Mutating an antibody Fv against a BrnT family toxin

The target is a bacterial BrnT family toxin: METYEVIEVIENKPRFQWKESGYKLGEDVYAAFGKTNIGRLLSIFFVYTQDRRAIIVSARDMSDKERKKYVR

The starting binder is an antibody Fv: VH: EVQLVQSGAEVKKPGESLKISCKGSGYIFTDFQIGWVRQMPGKGLEWMGMINPDNSATRYSPSFQGQVTISADKSITTAYLQWSSLKASDTAMYYCARIEFIFVVAILDPWGQGTLVTVSS VL: DIVMTQTPLSSPVTLGQPASISCRSSQSLVGMLGIMGLSWLQQRPGQPPRLLIYKASDRASGVPDRFSGSGAGTDFTLKISRVEAEDVGVYYCMQGVQPTLTFGGGTKVEIK

Computed backbone of the complex, before any changes:
Amino acid sequence: METYEVIEVIENKPRFQWKESGYKLGEDVYAAFGKTNIGRLLSIFFVYTQDRRAIIVSARDMSDKERKKYVR
Amino acid sequence: EVQLVQSGAEVKKPGESLKISCKGSGYIFTDFQIGWVRQMPGKGLEWMGMINPDNSATRYSPSFQGQVTISADKSITTAYLQWSSLKASDTAMYYCARIEFIFVVAILDPWGQGTLVTVSS
Amino acid sequence: DIVMTQTPLSSPVTLGQPASISCRSSQSLVGMLGIMGLSWLQQRPGQPPRLLIYKASDRASGVPDRFSGSGAGTDFTLKISRVEAEDVGVYYCMQGVQPTLTFGGGTKVEIK
């Protein structure tokens, strides 16, 4: 999974969710669900810091459950 | 249409427990978070906290941490706000709202109709 | 927590005249990708709040075009170009850039 694919998902109007409070004070975990330019469906998990930066924790292909919810 | 329908008004005495509900319809319940907002009589809006109903993760406002419990049952598309021991100062209108995140910015739409909780001797 | 300060507290307005409501935040509301995390809510008497404006200037679905939002950073304005009887109520600004959401104290719009 390549850096440009993460950027493409962010630029293609992904769906965002708050997932949980982070371990570090005030740094919660979020997910972005979207597709790359060629249609690869990715789940991107990131921490949003207090100084308003996104730090990518992981990025992967959507699970079957996530895909079914996204493509409906 | 997207709707949040809350349980009916409650009249309670101090020390009693209470669980009020917020049922979502017209959208995929687990795709969005649900927040709770308090409005004391004649006062403004206060954020209480939120829940992700897919994984049950919660985040409370510091003012409400330990004072209430937020929960959800995704099988019936319902979120809950719960007190173990009500105080007279809990007298207020309580709203739920659906939360959409746009690049981590929270948007509250729609709102439930509200549940009036009156706690008096 | 981000403090939201609204002015005026009350705005009595003659029907058909404009109204202007100010909201100031203690910190910048610029979020990820430059998105302004400022919303305006309307609460008519006896009703729940209703989303009017999000991202500082975008009208929610079904909101008349007489409502407009503007501003950036820490200073924001809601304008009603021609106040109608149905616009009576309390208006709140709200920040959504941090996980603990905060609201302004409200501005009551009423017909004089």
């Amino acid at each position: 999974m390549e850096t440009y694919e993460v950027i493409e998902v962010i630029e293609n109007k992904p769906r965002f969710q708050w997932k949980e409070s982070g371990y570090k004070l005030g740094e919660d975990v979020y997910a972005a669900f979207g597709k790359t330019n060629i249609g690869r469906l990715l789940s991107i998990f990131f921490v949003y810091t207090q100084d308003r930066r996104a730090i990518i924790v992981s990025a992967r292909d959507m699970s079957d459950k996530e895909r079914k919810k996204y493509v409906r | 249409e997207v709707q949040l329908v809350q349980s009916g008004a409650e009249v309670k005495k101090p020390g009693e427990s209470l669980k009020i509900s917020c049922k979502g319809s017209g959208y995929i319940f687990t795709d969005f978070q649900i927040g709770w907002v308090r409005q004391m009589p004649g006062k403004g809006l206060e954020w209480m906290g939120m829940i992700n109903p897919d994984n049950s993760a919660t985040r409370y406002s510091p003012s409400f941490q330990g004072q209430v419990t937020i929960s959800a049952d995704k099988s019936i598309t319902t979120a809950y706000l719960q007190w173990s021991s009500l105080k007279a100062s809990d007298t207020a209108m309580y709203y739920c709202a659906r939360i959409e995140f746009i690049f981590v910015v929270a948007i509250l739409d729609p709102w439930g109709q509200g549940t009036l909780v009156t706690v008096s001797s | 927590d981000i403090v939201m300060t609204q002015t005026p507290l009350s705005s009595p307005v003659t029907l058909g005249q404009p109204a202007s409501i100010s909201c100031r935040s203690s910190q910048s509301l610029v979020g990820m990708l430059g998105i302004m995390g400022l919303s305006w809510l309307q609460q008519r008497p006896g009703q729940p709040p209703r989303l009017l404006i999000y991202k500082a200037s975008d009208r929610a679905s079904g909101v008349p075009d007489r409502f407009s939002g503007s501003g950036a950073g820490t200073d924001f304005t809601l304008k009603i170009s021609r106040v109608e009887a149905e616009d009576v109520g309390v208006y709140y600004c709200m920040q959504g850039v941090q996980p603990t959401l905060t609201f302004g104290g409200g501005t009551k719009v009423e017909i004089k």

The site centres on strand residues, including Phe16, Trp18, Tyr30, Phe46 and Tyr48. It also takes in basic Arg15, Arg52, Lys65, Lys69 and Arg72, and acidic Glu20 and Asp28. Binder residues are marked HC (heavy chain) or LC (light chain) and numbered sequentially along each chain; unmarked residues are the target's.

Each mutant is compared with the parent sequence, meaning the best design so far. All structures and changes in binding are computed, not measured.

1. The first mutant combines HC Ile28 to Tyr, HC Asp31 to Tyr, HC Asn52 to Met and LC Ser28 to Gln. Beforehand, HC Ile28 rests on Arg72, HC Asp31 forms salt bridges with Arg15 and Lys69, and HC Asn52 and LC Ser28 hydrogen-bond to Trp18 and Arg52, respectively. The mutant is predicted to lose much affinity. No reliable pose emerges, so the loss of those polar contacts is only a possible cause.

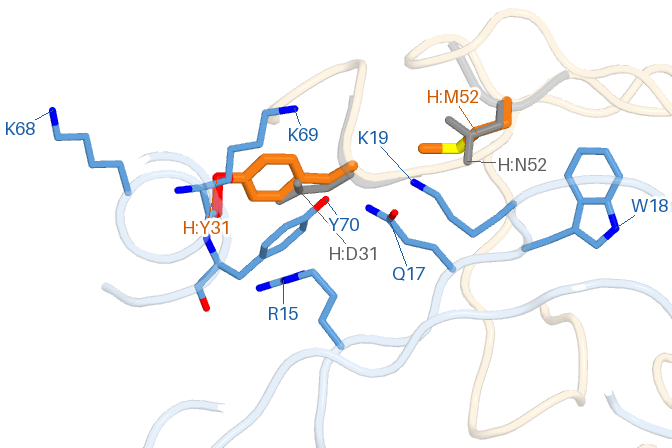
HC Asp31 to Tyr and HC Asn52 to Met near Arg15, Trp18 and Lys69, with old side chains gray, new ones orange and target residues blue. Only one of the repeated predictions is pictured each time, with dashes for its possible hydrogen bonds; a bond that most other predictions lack is treated as absent in the text.

2. HC Phe103 to Tyr alters a ring that lies against Phe16. By the model's reckoning, this mutant binds more strongly, and it becomes the parent sequence. The tyrosine keeps Phe16, adds packing with Ile10 and Pro14, and hydrogen-bonds to the backbone of Ile10 and Lys13. Its hydroxyl probably anchors the ring in a way phenylalanine cannot.

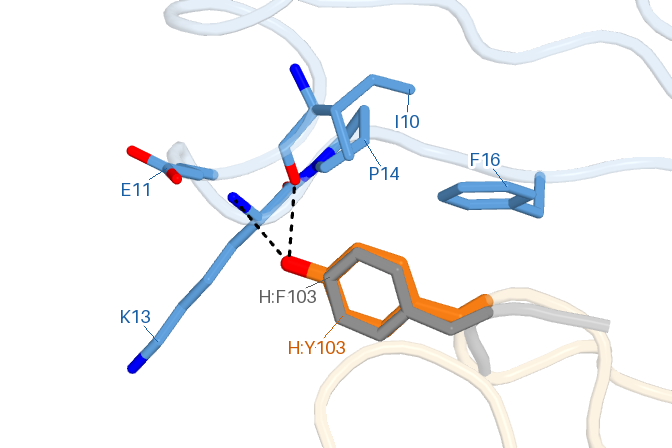
HC Phe103 to Tyr beside Ile10, Lys13, Pro14 and Phe16.

3. HC Ile28 to Asp and HC Gln33 to Glu replace residues touching Arg72 and Trp18, respectively. Carrying both, the Fv is expected to bind more strongly, and both are kept. HC Asp28 gains a salt bridge with Arg72, while HC Glu33 preserves the packing and hydrogen bond with Trp18. The new charge pair is a plausible reason, though neither mutation is tested alone.

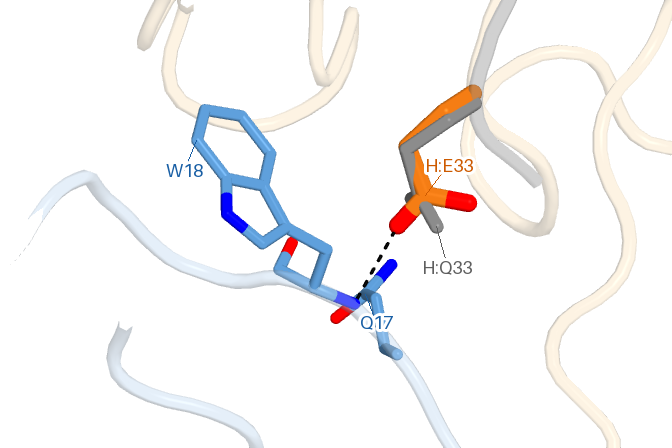
HC Gln33 to Glu beside Gln17 and Trp18.

4. HC Ala57 to Asp changes a small residue nestled against Trp18 and Glu20. It leaves the modelled hold far looser. The aspartate touches the same neighbours but brings its negative charge close to Glu20, so repulsion is the likely cost.

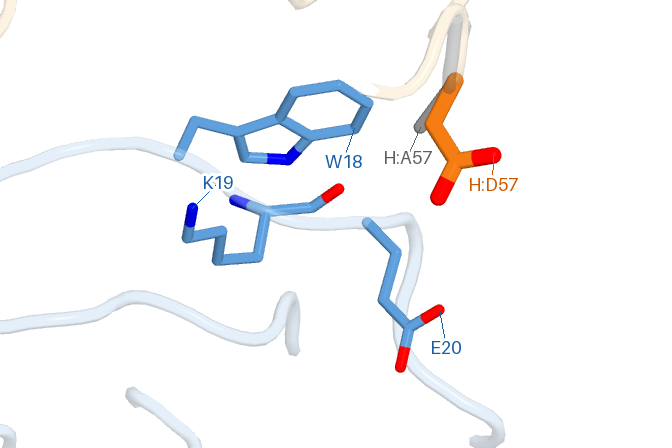
HC Ala57 to Asp beside Trp18, Lys19 and Glu20.

5. LC Val30 to Glu accompanies LC Met32 to Glu. The valine's backbone bonds to Arg52, and the methionine contacts Phe16, Phe46 and Tyr48. The mutant is predicted to lose affinity. The Arg52 bond survives, but LC Glu32 only grazes the target, and HC Tyr103 loses both hydrogen bonds. A carboxylate probably suits this aromatic patch poorly.

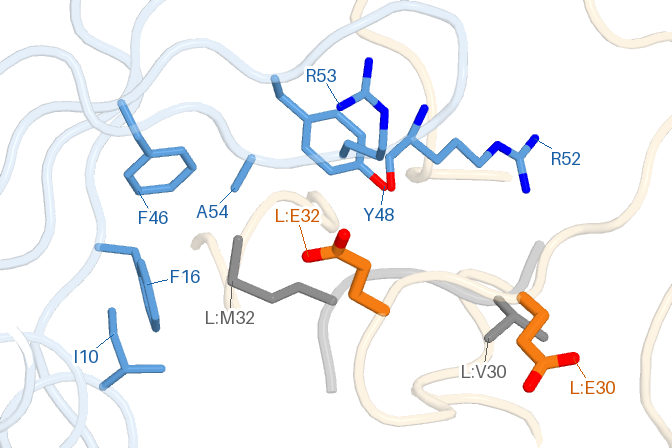
LC Val30 to Glu and LC Met32 to Glu near Phe16, Phe46, Tyr48 and Arg52.

6. This mutant combines HC Val104 to Pro, LC Leu33 to Met, LC Pro99 to Val and LC Leu101 to Pro. HC Val104 sits against Phe16, Tyr30, Phe46 and Tyr48, and LC Pro99 against Asp28; the leucines make little or no contact. The model rates the mutant a stronger binder, and all four mutations carry forward. HC Pro104 and LC Val99 keep the same partners, while LC Met32 trades Phe16 and Phe46 for Ala54. These contacts do not explain the gain, though the new prolines may favor a suitable loop shape.

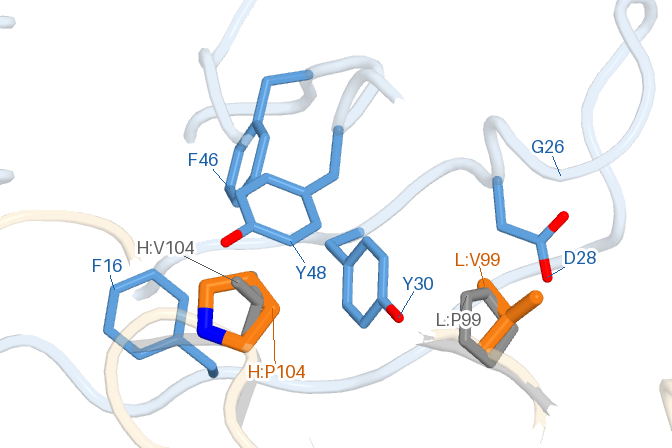
HC Val104 to Pro and LC Pro99 to Val near Phe16, Asp28, Tyr30, Phe46 and Tyr48.

7. Next come HC Ile102 to Glu, HC Pro104 to Thr, LC Val30 to Lys and LC Val99 to Pro. In that order, the old residues brush Phe16, sit on the aromatic patch, bond to Arg52 and touch Asp28. With these mutations, the Fv is expected to bind far more weakly. HC Glu102 has no lasting contact, HC Thr104 misses Phe16, and HC Tyr103 loses its Lys13 bond. A disturbed CDR-H3, the loop bearing all three, may be responsible.

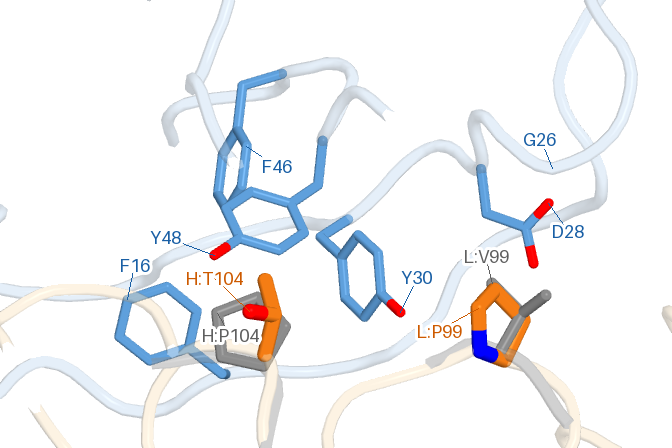
HC Pro104 to Thr and LC Val99 to Pro near Phe16, Asp28, Tyr30 and Tyr48.

8. HC Pro104 to Tyr and LC Met32 to Trp enlarge the residue on the aromatic patch and one touching Tyr48 and Ala54. The computed grip is much looser. Both rings find packing, but the bonds from HC Tyr103 to Lys13 and LC Val30 to Arg52 disappear, as does the salt bridge from HC Asp31 to Arg15. The bulk may push neighbours out of place.

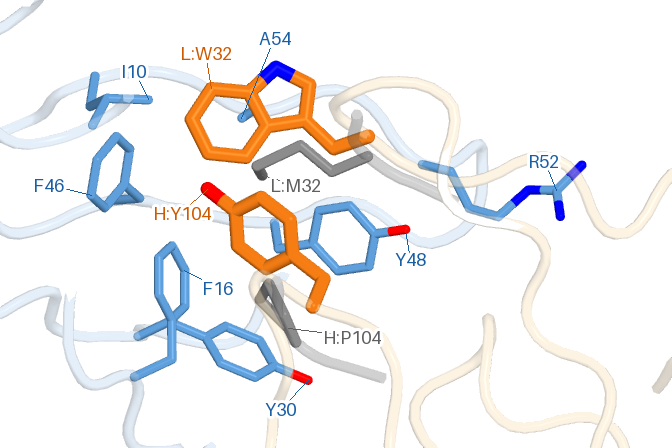
HC Pro104 to Tyr and LC Met32 to Trp near Ile10, Phe16, Phe46 and Tyr48.

9. HC Phe101 to Leu and HC Ile102 to Val shrink one residue lying on Trp18 and Tyr30 and another skimming Phe16. Predicted affinity stays about the same, and the parent sequence is retained. The leucine keeps both partners and adds Phe16 and Gln17, while the valine makes no steady contact. Hydrophobic packing without a ring seems sufficient at HC position 101.

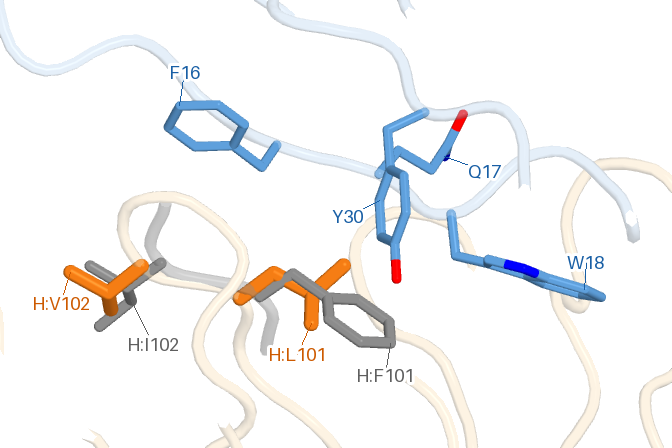
HC Phe101 to Leu and HC Ile102 to Val near Phe16, Gln17, Trp18 and Tyr30.

10. HC Asp28 to Ile and HC Tyr103 to Phe revert the residues that pair with Arg72 and bond to Ile10 and Lys13. In the model, this is a far weaker binder. Packing with Arg72 and Phe16 persists, but the salt bridge and both hydrogen bonds vanish, suggesting that nonpolar contact alone cannot replace them.

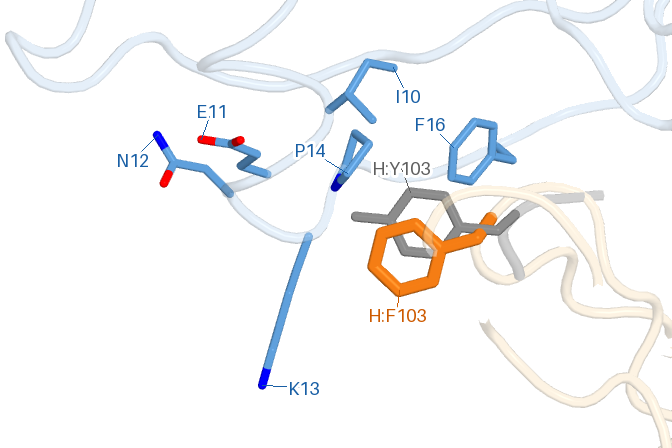
HC Tyr103 to Phe beside Ile10, Lys13, Pro14 and Phe16.

11. LC Val30 to Glu, now alone, changes a residue whose backbone bonds to Arg52. Carrying it, the Fv is expected to bind about as well as the parent sequence, which stays. The bond remains, presumably because it needs no particular side chain. This points to LC Met32 to Glu as the liability in mutant 5, although the parent sequence differs there.

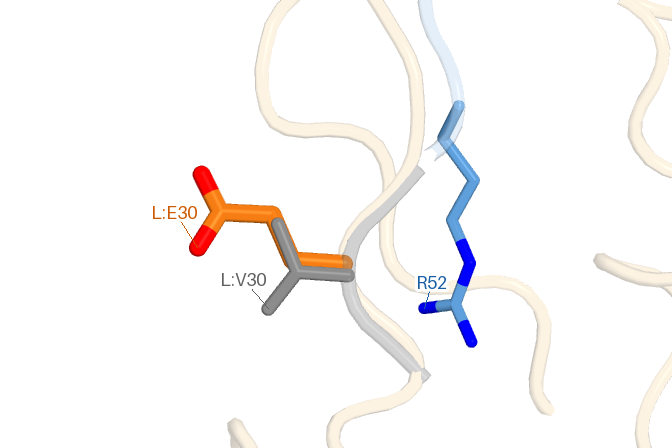
LC Val30 to Glu beside Arg52.

12. This mutant has HC Asp28 to Gly, HC Glu33 to Gly, HC Asn55 to Ser and LC Met33 to Asp. The HC residues engage Arg72, Trp18 and the Lys19 backbone, respectively, and the methionine grazes Glu11. The mutations leave the predicted hold far looser. All four positions now make little or no contact. The shortened HC side chains probably cannot reach their partners, and glycine may also loosen the loop.

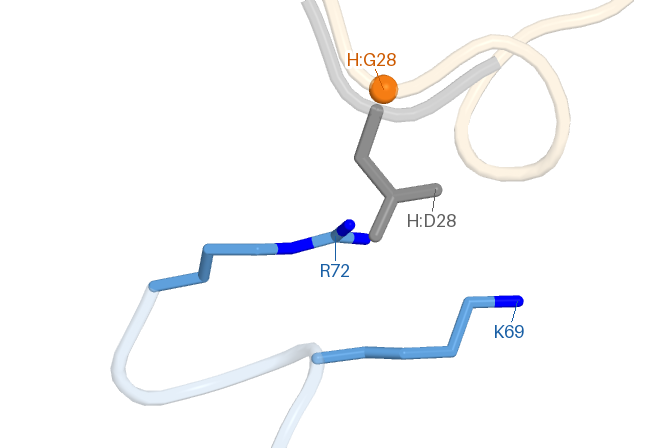
HC Asp28 to Gly near Lys69 and Arg72.

13. HC Tyr103 to Phe, by itself, removes the hydroxyl from the residue bonded to Ile10 and Lys13. The predicted loss of affinity is large. Only the Phe16 contact remains. With a single oxygen atom removed, this is the clearest evidence that the hydrogen bonds to the target's backbone matter.

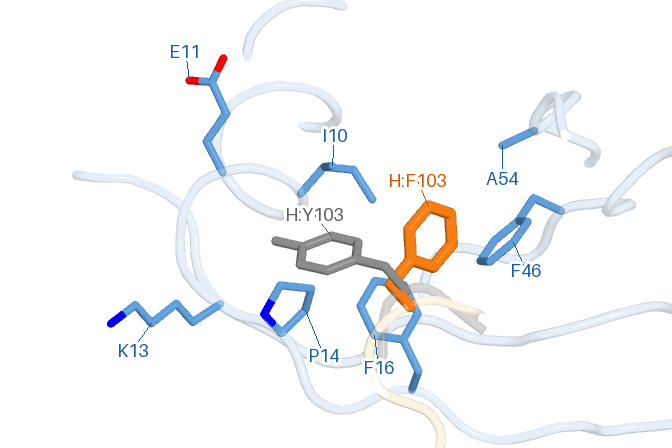
HC Tyr103 to Phe near Ile10, Lys13, Phe16 and Phe46.

14. HC Thr58 to Val joins HC Pro104 to Tyr. The threonine scarcely meets Trp18 and Ser21, while the proline occupies the aromatic patch. By the model's estimate, the mutant binds more weakly. HC Val58 stays peripheral, HC Tyr104 exchanges Phe46 for Ala54, LC Met32 loses its packing and HC Tyr103 its Lys13 bond. As in mutant 8, crowding is plausible, but the tyrosine is not tested alone.

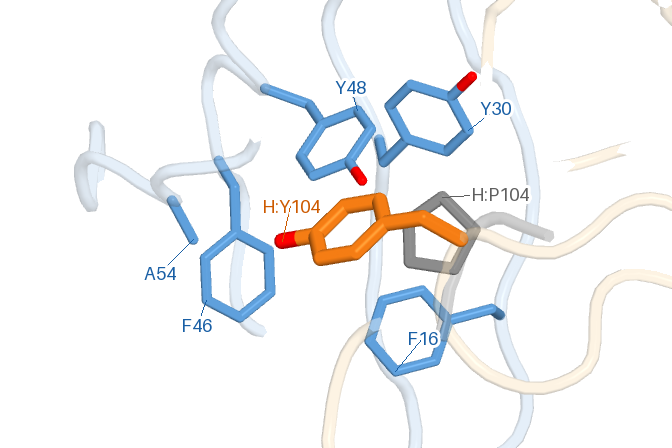
HC Pro104 to Tyr among Phe16, Tyr30, Phe46, Tyr48 and Ala54.

15. HC Asn55 to Asp and HC Tyr103 to Leu replace residues bonded to the target's backbone, the first at Lys19 and the second at Ile10 and Lys13. With both, the Fv is expected to be a far weaker binder. HC Asp55 gains a salt bridge with Lys19, but HC Leu103 touches only Phe16. Losing the tyrosine probably outweighs any benefit from the charge pair.

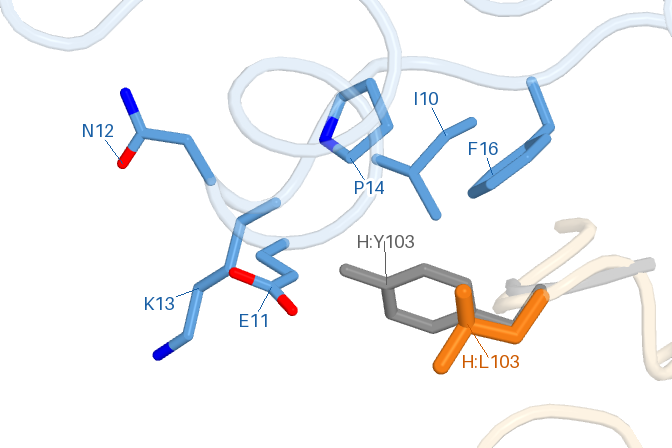
HC Tyr103 to Leu beside Ile10, Lys13, Pro14 and Phe16.

16. This mutant combines HC Pro104 to Thr, LC Met32 to Leu, LC Val97 to Leu and LC Val99 to Pro. The proline meets the aromatic patch, the methionine Tyr48 and Ala54, and the valines Arg52 and Asp28, respectively. The modelled hold becomes looser. LC Leu32 keeps its partners, but HC Thr104 misses Phe16, LC Leu97 makes only glancing contact, and LC Pro99 shifts to Gly26. HC Tyr103 again loses its Lys13 bond, so several small losses may add up.

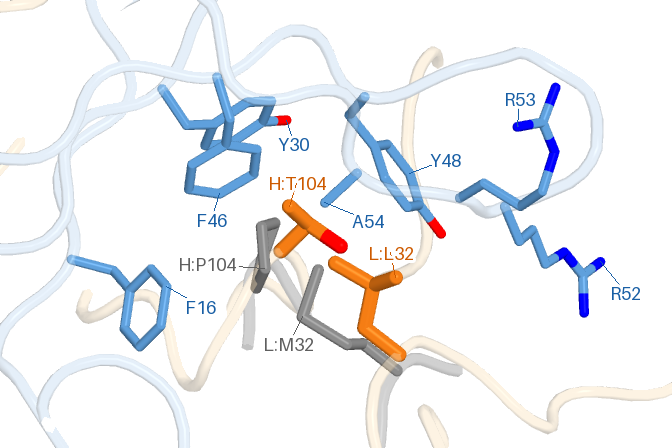
HC Pro104 to Thr and LC Met32 to Leu near Phe16, Tyr30, Tyr48 and Ala54.

The best design is mutant 6, which includes the mutations of mutants 2 and 3 and is predicted to bind far better than the start, with a confidently modelled interface: VH: EVQLVQSGAEVKKPGESLKISCKGSGYDFTDFEIGWVRQMPGKGLEWMGMINPDNSATRYSPSFQGQVTISADKSITTAYLQWSSLKASDTAMYYCARIEFIYPVAILDPWGQGTLVTVSS VL: DIVMTQTPLSSPVTLGQPASISCRSSQSLVGMMGIMGLSWLQQRPGQPPRLLIYKASDRASGVPDRFSGSGAGTDFTLKISRVEAEDVGVYYCMQGVQVTPTFGGGTKVEIK

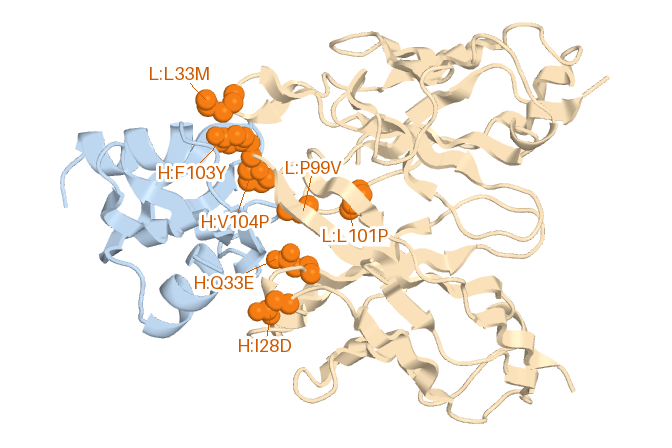
The final complex, with the target pale blue, the binder pale orange and side chains that differ from the start as orange spheres.

The predictions most clearly favor tyrosine at HC 103, where the ring meets Phe16 and the hydroxyl can reach the backbone of Ile10 and Lys13. Nearby, they favor nonpolar side chains: compact proline at HC 104, phenylalanine or leucine at HC 101, and methionine at LC 32. In the best model, aspartates at HC 28, 31 and 54 meet the target's basic residues, HC Arg59 pairs with the target's Asp28, and HC Glu33, HC Asn52 and HC Asn55 bond to the backbone of Trp18 or Lys19. LC 30 works through its backbone and tolerates glutamate.

The predictions disfavor removing the HC 103 hydroxyl or placing an acid at HC 57, beside Glu20. Less certainly, because the mutations come in groups, they also disfavor an acid at LC 32, a bulky ring or threonine at HC 104, and trimming the polar side chains at HC 28, 33 and 55.